# Mutating an antibody Fv against small ubiquitin-related modifier

Our target was small ubiquitin-related modifier: MSEEKPKEGVKTENDHINLKVAGQDGSVVQFKIKRHTPLSKLMKAYCERQGLSMRQIRFRFDGQPINETDTPAQLEMEDEDTIDVFQQQTGGAASRGTVLHPALAVEW

The starting antibody Fv was: VH: EVQLVESGGGLVQPGGSLRLSCAASGFYFKTADMHWVRQAPGQGLEWVAYIRVAGGTTSYADSVKGRFTISADTSKNTAYLQMNSLRAEDTAVYYCARASLIIEVDGEDQYIYYWGQGTLVTVSS VL: DIQMTQSPSSLSASVGDRVTITCRASQSIGDYLAWYQQKPGKAPKLLIYSASTLESGVPSRFSGSRSGTDFTLTISSLQPEDFATYYCQQYDYSLNSMTFGQGTKVEIK

Modelled complex:
Amino acid sequence: MSEEKPKEGVKTENDHINLKVAGQDGSVVQFKIKRHTPLSKLMKAYCERQGLSMRQIRFRFDGQPINETDTPAQLEMEDEDTIDVFQQQTGGAASRGTVLHPALAVEW
Amino acid sequence: EVQLVESGGGLVQPGGSLRLSCAASGFYFKTADMHWVRQAPGQGLEWVAYIRVAGGTTSYADSVKGRFTISADTSKNTAYLQMNSLRAEDTAVYYCARASLIIEVDGEDQYIYYWGQGTLVTVSS
Amino acid sequence: DIQMTQSPSSLSASVGDRVTITCRASQSIGDYLAWYQQKPGKAPKLLIYSASTLESGVPSRFSGSRSGTDFTLTISSLQPEDFATYYCQQYDYSLNSMTFGQGTKVEIK
Repeated sequence: MSEEKPKEGVKTENDHINLKVAGQDGSVVQFKIKRHTPLSKLMKAYCERQGLSMRQIRFRFDGQPINETDTPAQLEMEDEDTIDVFQQQTGGAASRGTVLHPALAVEW
Repeated sequence: EVQLVESGGGLVQPGGSLRLSCAASGFYFKTADMHWVRQAPGQGLEWVAYIRVAGGTTSYADSVKGRFTISADTSKNTAYLQMNSLRAEDTAVYYCARASLIIEVDGEDQYIYYWGQGTLVTVSS
Repeated sequence: DIQMTQSPSSLSASVGDRVTITCRASQSIGDYLAWYQQKPGKAPKLLIYSASTLESGVPSRFSGSRSGTDFTLTISSLQPEDFATYYCQQYDYSLNSMTFGQGTKVEIK
């Protein structure tokens, strides 16, 4: 007769997390997303909501590009963490000296 | 610093027209969510109209549908409320407002942190 | 259309009193409710969003809660600067529309 042990575990914390998406102009859009949802869903929603093309902008967290399959859980994001958005650099010699948000300066 | 400055209010006769302007600064206007909210003397707040500047999506309160038009000019960072066929009950202070967003998978919330000072519209014979 | 029924329409209170203001939604709106304070001659000021999240700089004596479609704004110990009119507001994502409660005027007893 096997003894069944009760397991006192935290139910999965696939609850929502609040993330901020900060633009170069200082704008912030807040997203409420599950910790295991791919961040590509957030990035696509941002572009559709803002009338922007994914080809025109880049998303970074802690200075690193966000990959299509990354999730908040995989990147160890905390509530109220910020994702930074900036224009994709063109191939020209034009100056790109203006920085609106400190995290967006990661490439400078 | 975010600023919203309304103008264009004044006295107008019933059946007349006015255009209100909301000059915006301190944020990226091209992707803003802008509202007009009015308040009749001694009365509560009434939402009037909304525009998502990116893409031009609009919505209106039933009380103003067909008479009011919200629009935006991104070259001037300015939202507008064109008010036609004005009635006495349209008398109010009109506030320009910029919404803050919370986006979810199947929904969105909006609430207003940034308000203009208001402009008075009086519709009277 | 979503209706917001705010109560009471007015109340009288003394400094130090606990004040409770209620908004009821005609259907489920989740946590999509904000509370505003307005003083005469001024634009409204945001207090609470997402039903219970206190806006930065708002005193901790303000709190918000939800039970089903009933939303409550509480001022735990009323201060002289809290005499004002309070509004709830919901946003309807399906219609891209807002609705405000009719307001609650908090007056000096």

Every structure and binding effect here came from computed models of the complex, and none was measured.

## Target D25 and the neighbouring strand

The first design was Y to H at heavy-chain position 28, numbering sequentially along each chain: predicted binding held steady versus the parent sequence. Tyrosine had shared a backbone hydrogen bond with target D25. Histidine kept such a bond and also rested against D25, in a shifted pose. Either ring apparently suited this spot in CDR-H1, and Y28 stayed.

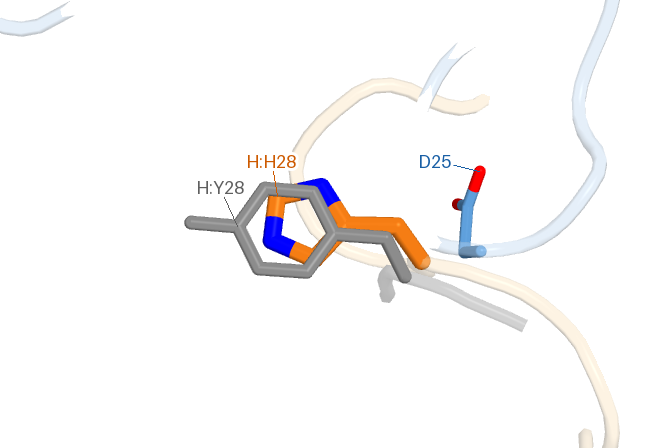
Y to H at heavy-chain position 28 is shown near target D25, with the old side chain gray, the new one orange and the target blue. Each close-up shows one of several predicted models, with close polar atoms joined by dashes; a bond that most other predictions lack is treated as absent in the text.

What I to T at heavy-chain position 102 did, basically, was reduce predicted binding. This CDR-H3 isoleucine had lain against target Q30, and with threonine the complex could not be modelled reliably. Threonine branches like isoleucine but is smaller and more polar, so the loss of nonpolar surface may have been the problem. I102 was retained.

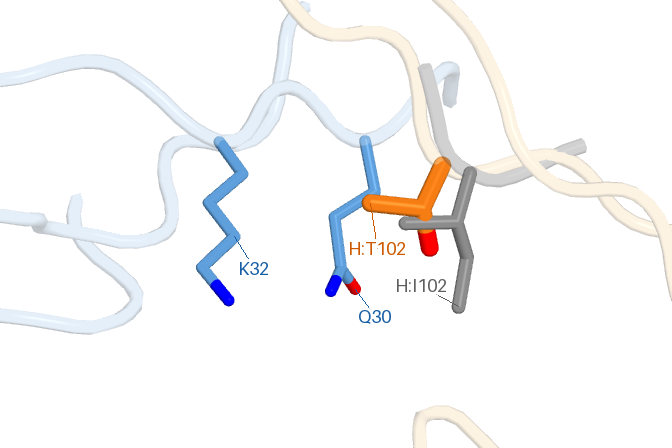
I to T at heavy-chain position 102 is shown with target Q30 and K32.

Next door, I to D at heavy-chain position 103 greatly weakened predicted binding to the target. Isoleucine had nestled against target V29, F31 and R49, while its backbone hydrogen-bonded to the backbone of target Q30 and K32, as paired strands do. Aspartate gave no dependable pose. Pressing a charge against valine and phenylalanine means stripping away its water, a cost that plausibly upset the pairing. The mutation was dropped.

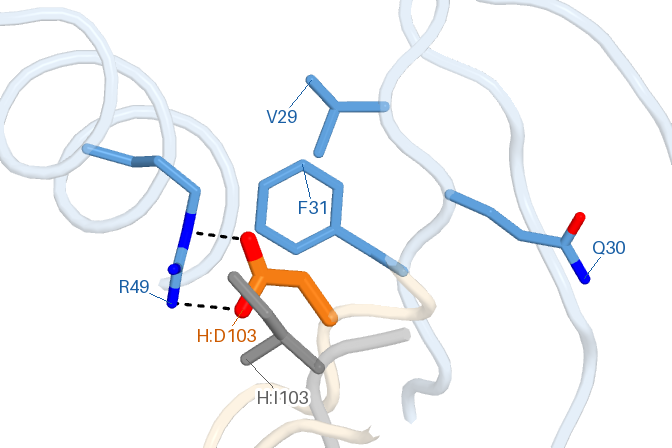
Here is I to D at heavy-chain position 103, with target V29, Q30, F31 and R49.

Then came Y to D at heavy-chain position 28: computed binding deteriorated versus the parent sequence. The hydrogen bond to target D25 vanished, and aspartate found no lasting partner. As the pose moved, heavy-chain T31 left target Q50, and heavy-chain L101 lost its backbone bond to target Q30. Since histidine had been tolerated, the likely trouble was losing the ring, bringing a negative charge near D25, or both. Y28 remained.

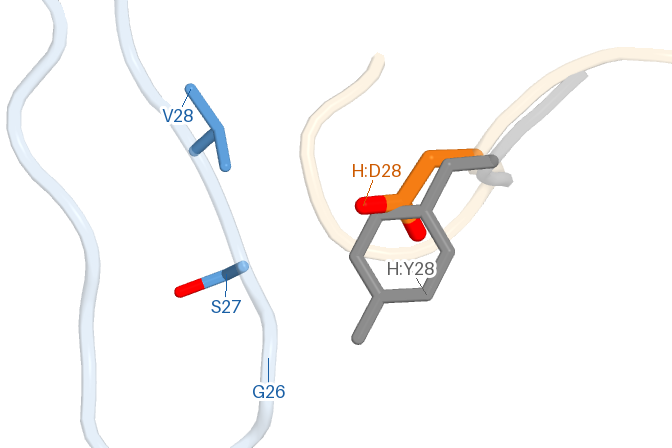
Y to D at heavy-chain position 28 appears with target G26, S27 and V28, the old binder laid onto the new pose.

## Around target R49 and Q50

What Y to L at heavy-chain position 50 did was leave predicted binding about as it was. This CDR-H2 tyrosine had only grazed target R49, and leucine made no consistent contact. In the adjusted pose, heavy-chain I102 gained packing against target K32 while heavy-chain L101 lost it against R49. Those changes may have cancelled out, and the tyrosine was kept.

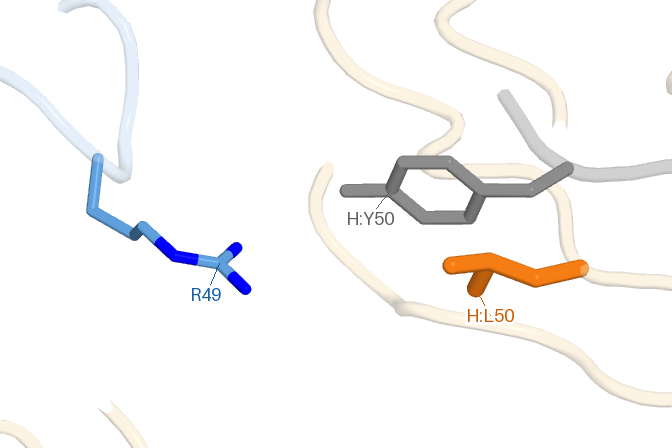
Y to L at heavy-chain position 50 is shown with target R49.

T to N at heavy-chain position 31 left modelled binding to the target essentially unchanged. Threonine had leaned on target Q50. With a shift in pose, asparagine instead hydrogen-bonded to the backbone of target A103, near the end of that chain. An amide is well suited to such a bond, but trading one contact for the other brought no evident benefit, so T31 stayed.

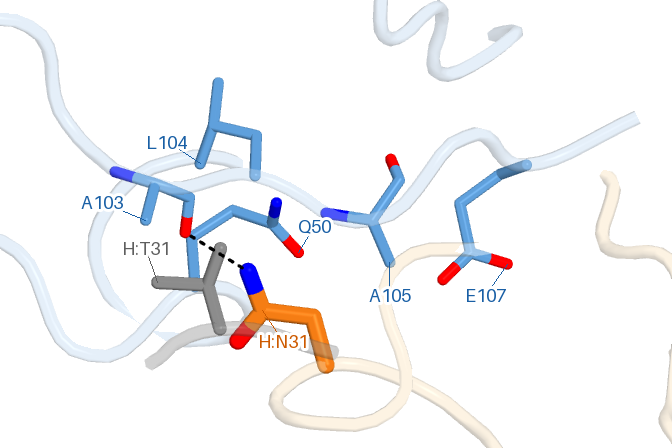
Here is T to N at heavy-chain position 31, with target Q50, A103, L104, A105 and E107.

The next design was G to I at heavy-chain position 55: predicted binding improved over the parent sequence. Glycine, with no side chain, had made no regular contact, whereas isoleucine reached from CDR-H2 to lie against target Q50 at the end of a helix. Covering that surface with a nonpolar group may have helped. The antibody also adopted a different pose, though, so that contact need not explain the whole gain. I55 became part of the parent sequence.

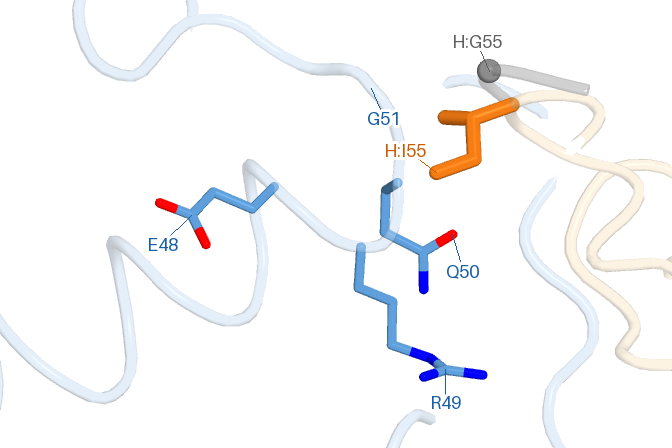
G to I at heavy-chain position 55 appears with target E48, R49, Q50 and G51.

On that background, what T to S at heavy-chain position 31 did, basically, was leave expected binding where it stood. Threonine by now only brushed target Q50, and serine brushed target S27, R49 and Q50. Serine keeps the hydroxyl and gives up a methyl group, which probably mattered little at so loose a contact. The mutation was not adopted.

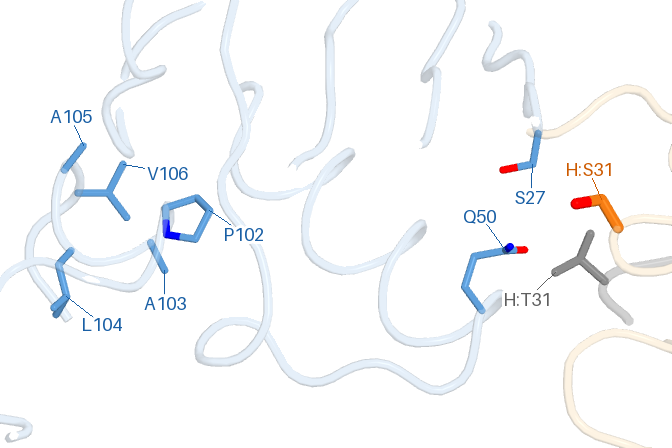
T to S at heavy-chain position 31 is shown with target S27, Q50 and P102 through V106.

## Along CDR-H3

I to V at heavy-chain position 103 strengthened predicted binding to the target. In the parent sequence's pose, isoleucine sat against target F31 and R49, and of its two original backbone bonds it had only the one to target K32. Valine sat against target V29 and F31 and bonded to the backbones of both Q30 and K32. The accompanying shift also brought heavy-chain T31 against target S27.

Think back to the aspartate here. Unlike that residue, valine kept the nonpolar, beta-branched character that suits a strand. Being one carbon smaller than isoleucine, it may have let the two backbones line up more closely. V103 was carried forward with I55.

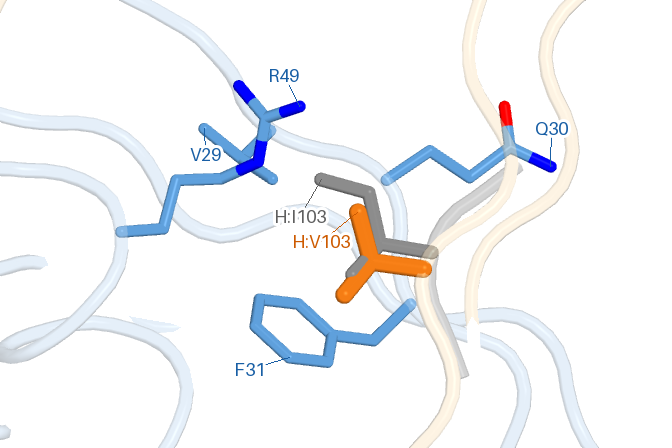
Here is I to V at heavy-chain position 103, with target V29, Q30, F31 and R49.

Then came L to K at heavy-chain position 101: computed binding held steady versus the parent sequence. Leucine had been skimming target Q30 and R49, and lysine skimmed only Q30. Much more happened elsewhere as the pose moved. Heavy-chain K30 formed a salt bridge with target D25, and heavy-chain T31 gained contact with target V29 and a backbone hydrogen bond to R49. Meanwhile, heavy-chain Y28, T31 and V103 lost their packing against target D25, S27 and V29, respectively. Gains and losses seemed to balance, and lysine was not kept.

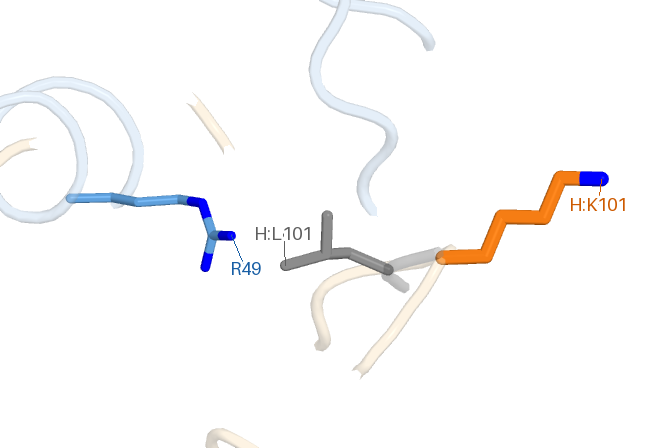
L to K at heavy-chain position 101 appears with target R49.

What E to Y at heavy-chain position 104 did was leave predicted binding much as before. Both side chains lay against target K32, and a shift in pose added contact between heavy-chain V105 and target L42. You might expect a lysine to prefer glutamate, but the two had shown no salt bridge. Offering the long lysine side chain a surface to rest on was perhaps enough. E104 stayed.

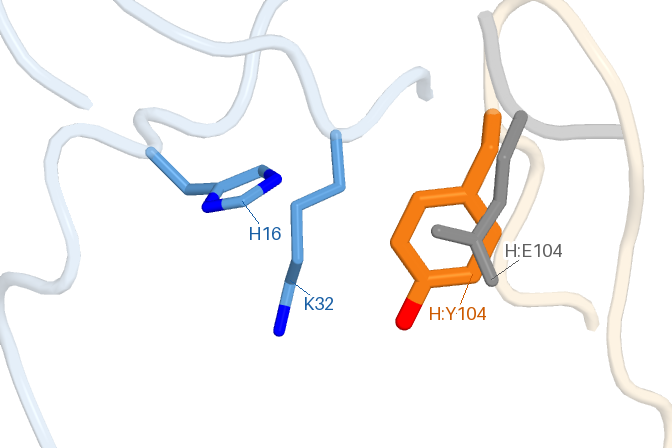
E to Y at heavy-chain position 104 is shown with target H16 and K32.

## Across the heavy-chain loops

G to F at heavy-chain position 26 left modelled binding to the target about the same. The pose moved, but neither residue held a contact with the target from this part of CDR-H1. The added ring presumably had nothing to settle against, and the glycine remained.

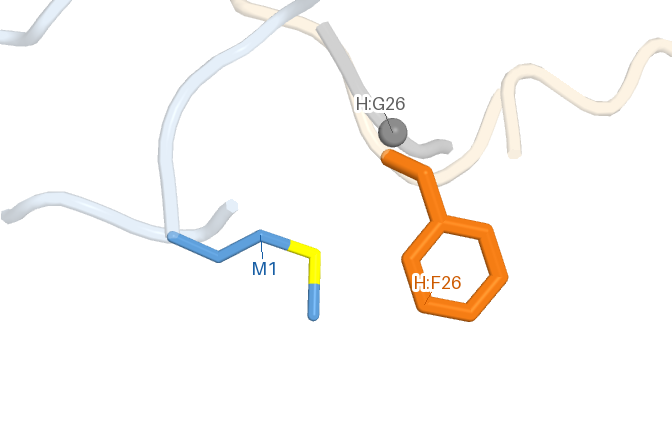
G to F at heavy-chain position 26 appears with target M1, the old binder laid onto the new pose.

The next design was K to Y at heavy-chain position 30: predicted binding stayed level with the parent sequence. Lysine had simply rested on target D25. Tyrosine hydrogen-bonded to target D25, S27 and the backbone of A103, and it lay against target D25, H101 and P102. However, heavy-chain T31 came away from target S27, and heavy-chain V103 from target V29. Those losses may have offset the richer local contacts, and K30 was retained.

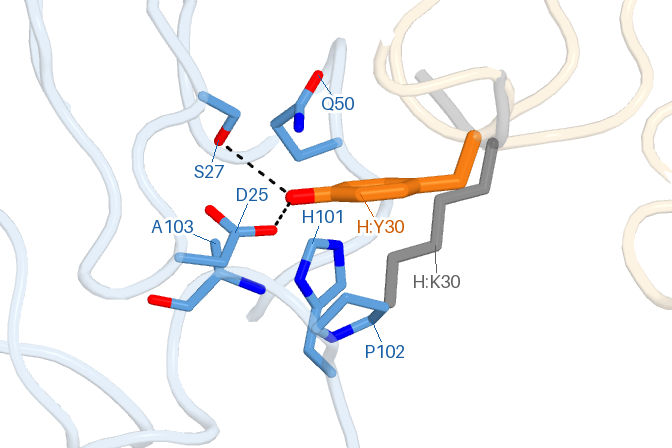
K to Y at heavy-chain position 30 is shown with target D25, S27, Q50, H101, P102 and A103, the old binder laid onto the new pose.

What L to I at heavy-chain position 101 did, basically, was boost predicted binding. Where leucine had only grazed target Q30 and R49, isoleucine packed against R49, although heavy-chain V103 lost its contact with target V29. Leucine and isoleucine are isomers, so this looks like a matter of shape. Branching nearer the backbone may have placed nonpolar surface along the arginine side chain, a fit that the flexible, positively charged lysine had not found. I101 joined the parent sequence.

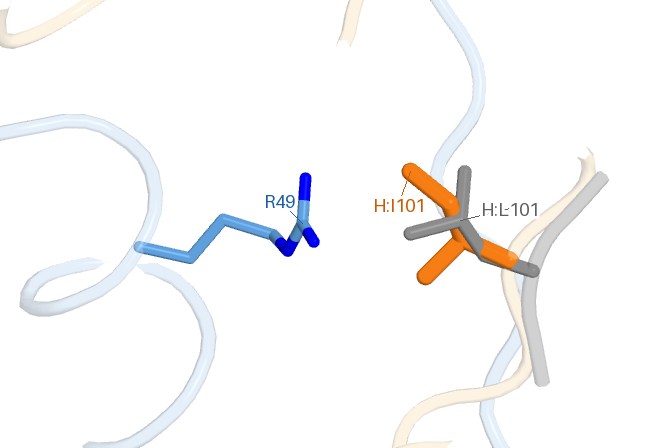
Here is L to I at heavy-chain position 101, with target R49.

T to I at heavy-chain position 57 left expected binding to the target effectively unchanged. Neither side chain made a persistent contact from this CDR-H2 position. Extra nonpolar surface probably had little to offer so far from the target, and T57 stayed.

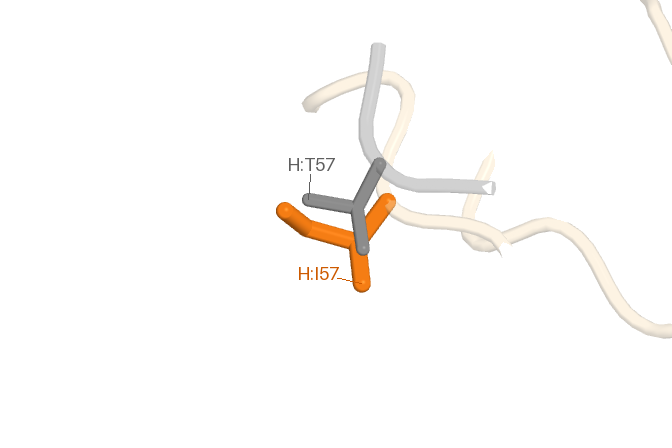
T to I at heavy-chain position 57 is shown with no target residue near enough to draw.

Then came I to Y at heavy-chain position 55: predicted binding deteriorated sharply versus the parent sequence. Isoleucine by this stage had only light contact with target E48, R49, Q50 and G51. Tyrosine hydrogen-bonded to the backbone of E48 and pressed against G51. But the pose shifted, and heavy-chain Y28 lost both its bond to the backbone of target D25 and its packing against target S27. One reading is that glycine had left room to fill, isoleucine fitted, and the long ring levered CDR-H1 out of place. The mutation was discarded.

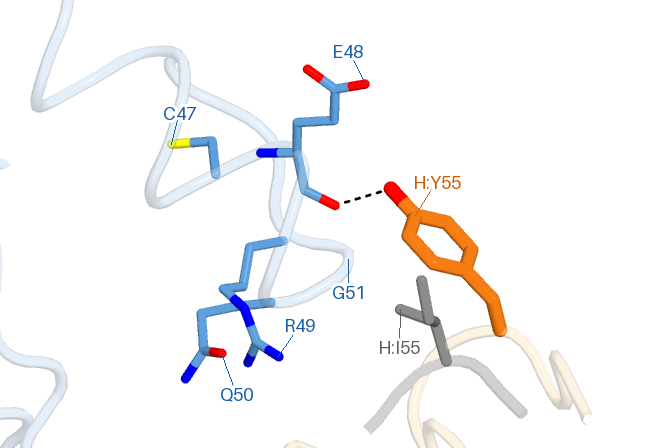
I to Y at heavy-chain position 55 appears with target C47, E48, R49, Q50 and G51.

## The interface as a whole

The best design carried three heavy-chain mutations: G to I at position 55, L to I at position 101 and I to V at position 103. The light-chain sequence was unchanged. Predicted binding was far better than at the start, and the interface was modelled with confidence.

Its sequence was: VH: EVQLVESGGGLVQPGGSLRLSCAASGFYFKTADMHWVRQAPGQGLEWVAYIRVAIGTTSYADSVKGRFTISADTSKNTAYLQMNSLRAEDTAVYYCARASIIVEVDGEDQYIYYWGQGTLVTVSS VL: DIQMTQSPSSLSASVGDRVTITCRASQSIGDYLAWYQQKPGKAPKLLIYSASTLESGVPSRFSGSRSGTDFTLTISSLQPEDFATYYCQQYDYSLNSMTFGQGTKVEIK

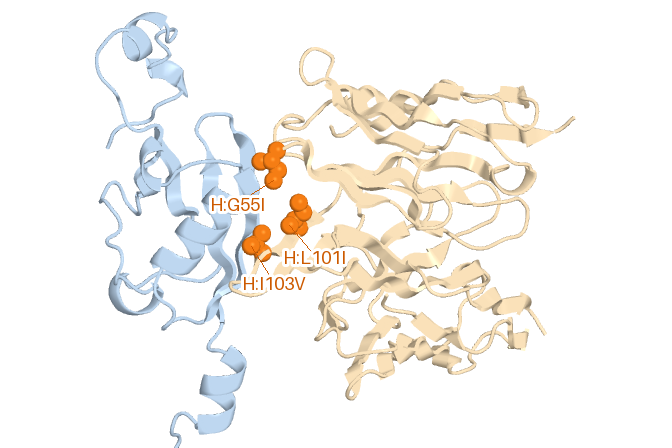
The whole final complex is shown with the target pale blue, the binder pale orange and the side chains that differ from the start as orange spheres.

So what did this target want from a binder? The predictions favored a CDR-H3 backbone paired with target Q30 and K32, with a compact nonpolar side chain at heavy-chain position 103 against target F31. Valine did best there, and isoleucine was preferred at heavy-chain positions 101 and 102. Further along, heavy-chain position 104 accepted glutamate or tyrosine against target K32, and heavy-chain V105 met target K41.

Target R49 was held by packing from heavy-chain I101 and by salt bridges from heavy-chain D33 and E108, despite the like charge of heavy-chain R52 nearby. Those three charged positions were never varied, so their worth remained untested. On the flanks, the predictions favored a ring at heavy-chain position 28, beside target D25, and a medium-sized nonpolar residue at heavy-chain position 55, whose neighbour A54 ended up against target Q50.

What the predictions argued against, in the heavy chain, was aspartate at position 28 or 103, the smaller and more polar threonine at 102, and a bulky tyrosine at 55. They favored modest nonpolar adjustments that preserved both the strand pairing and the hold on target D25.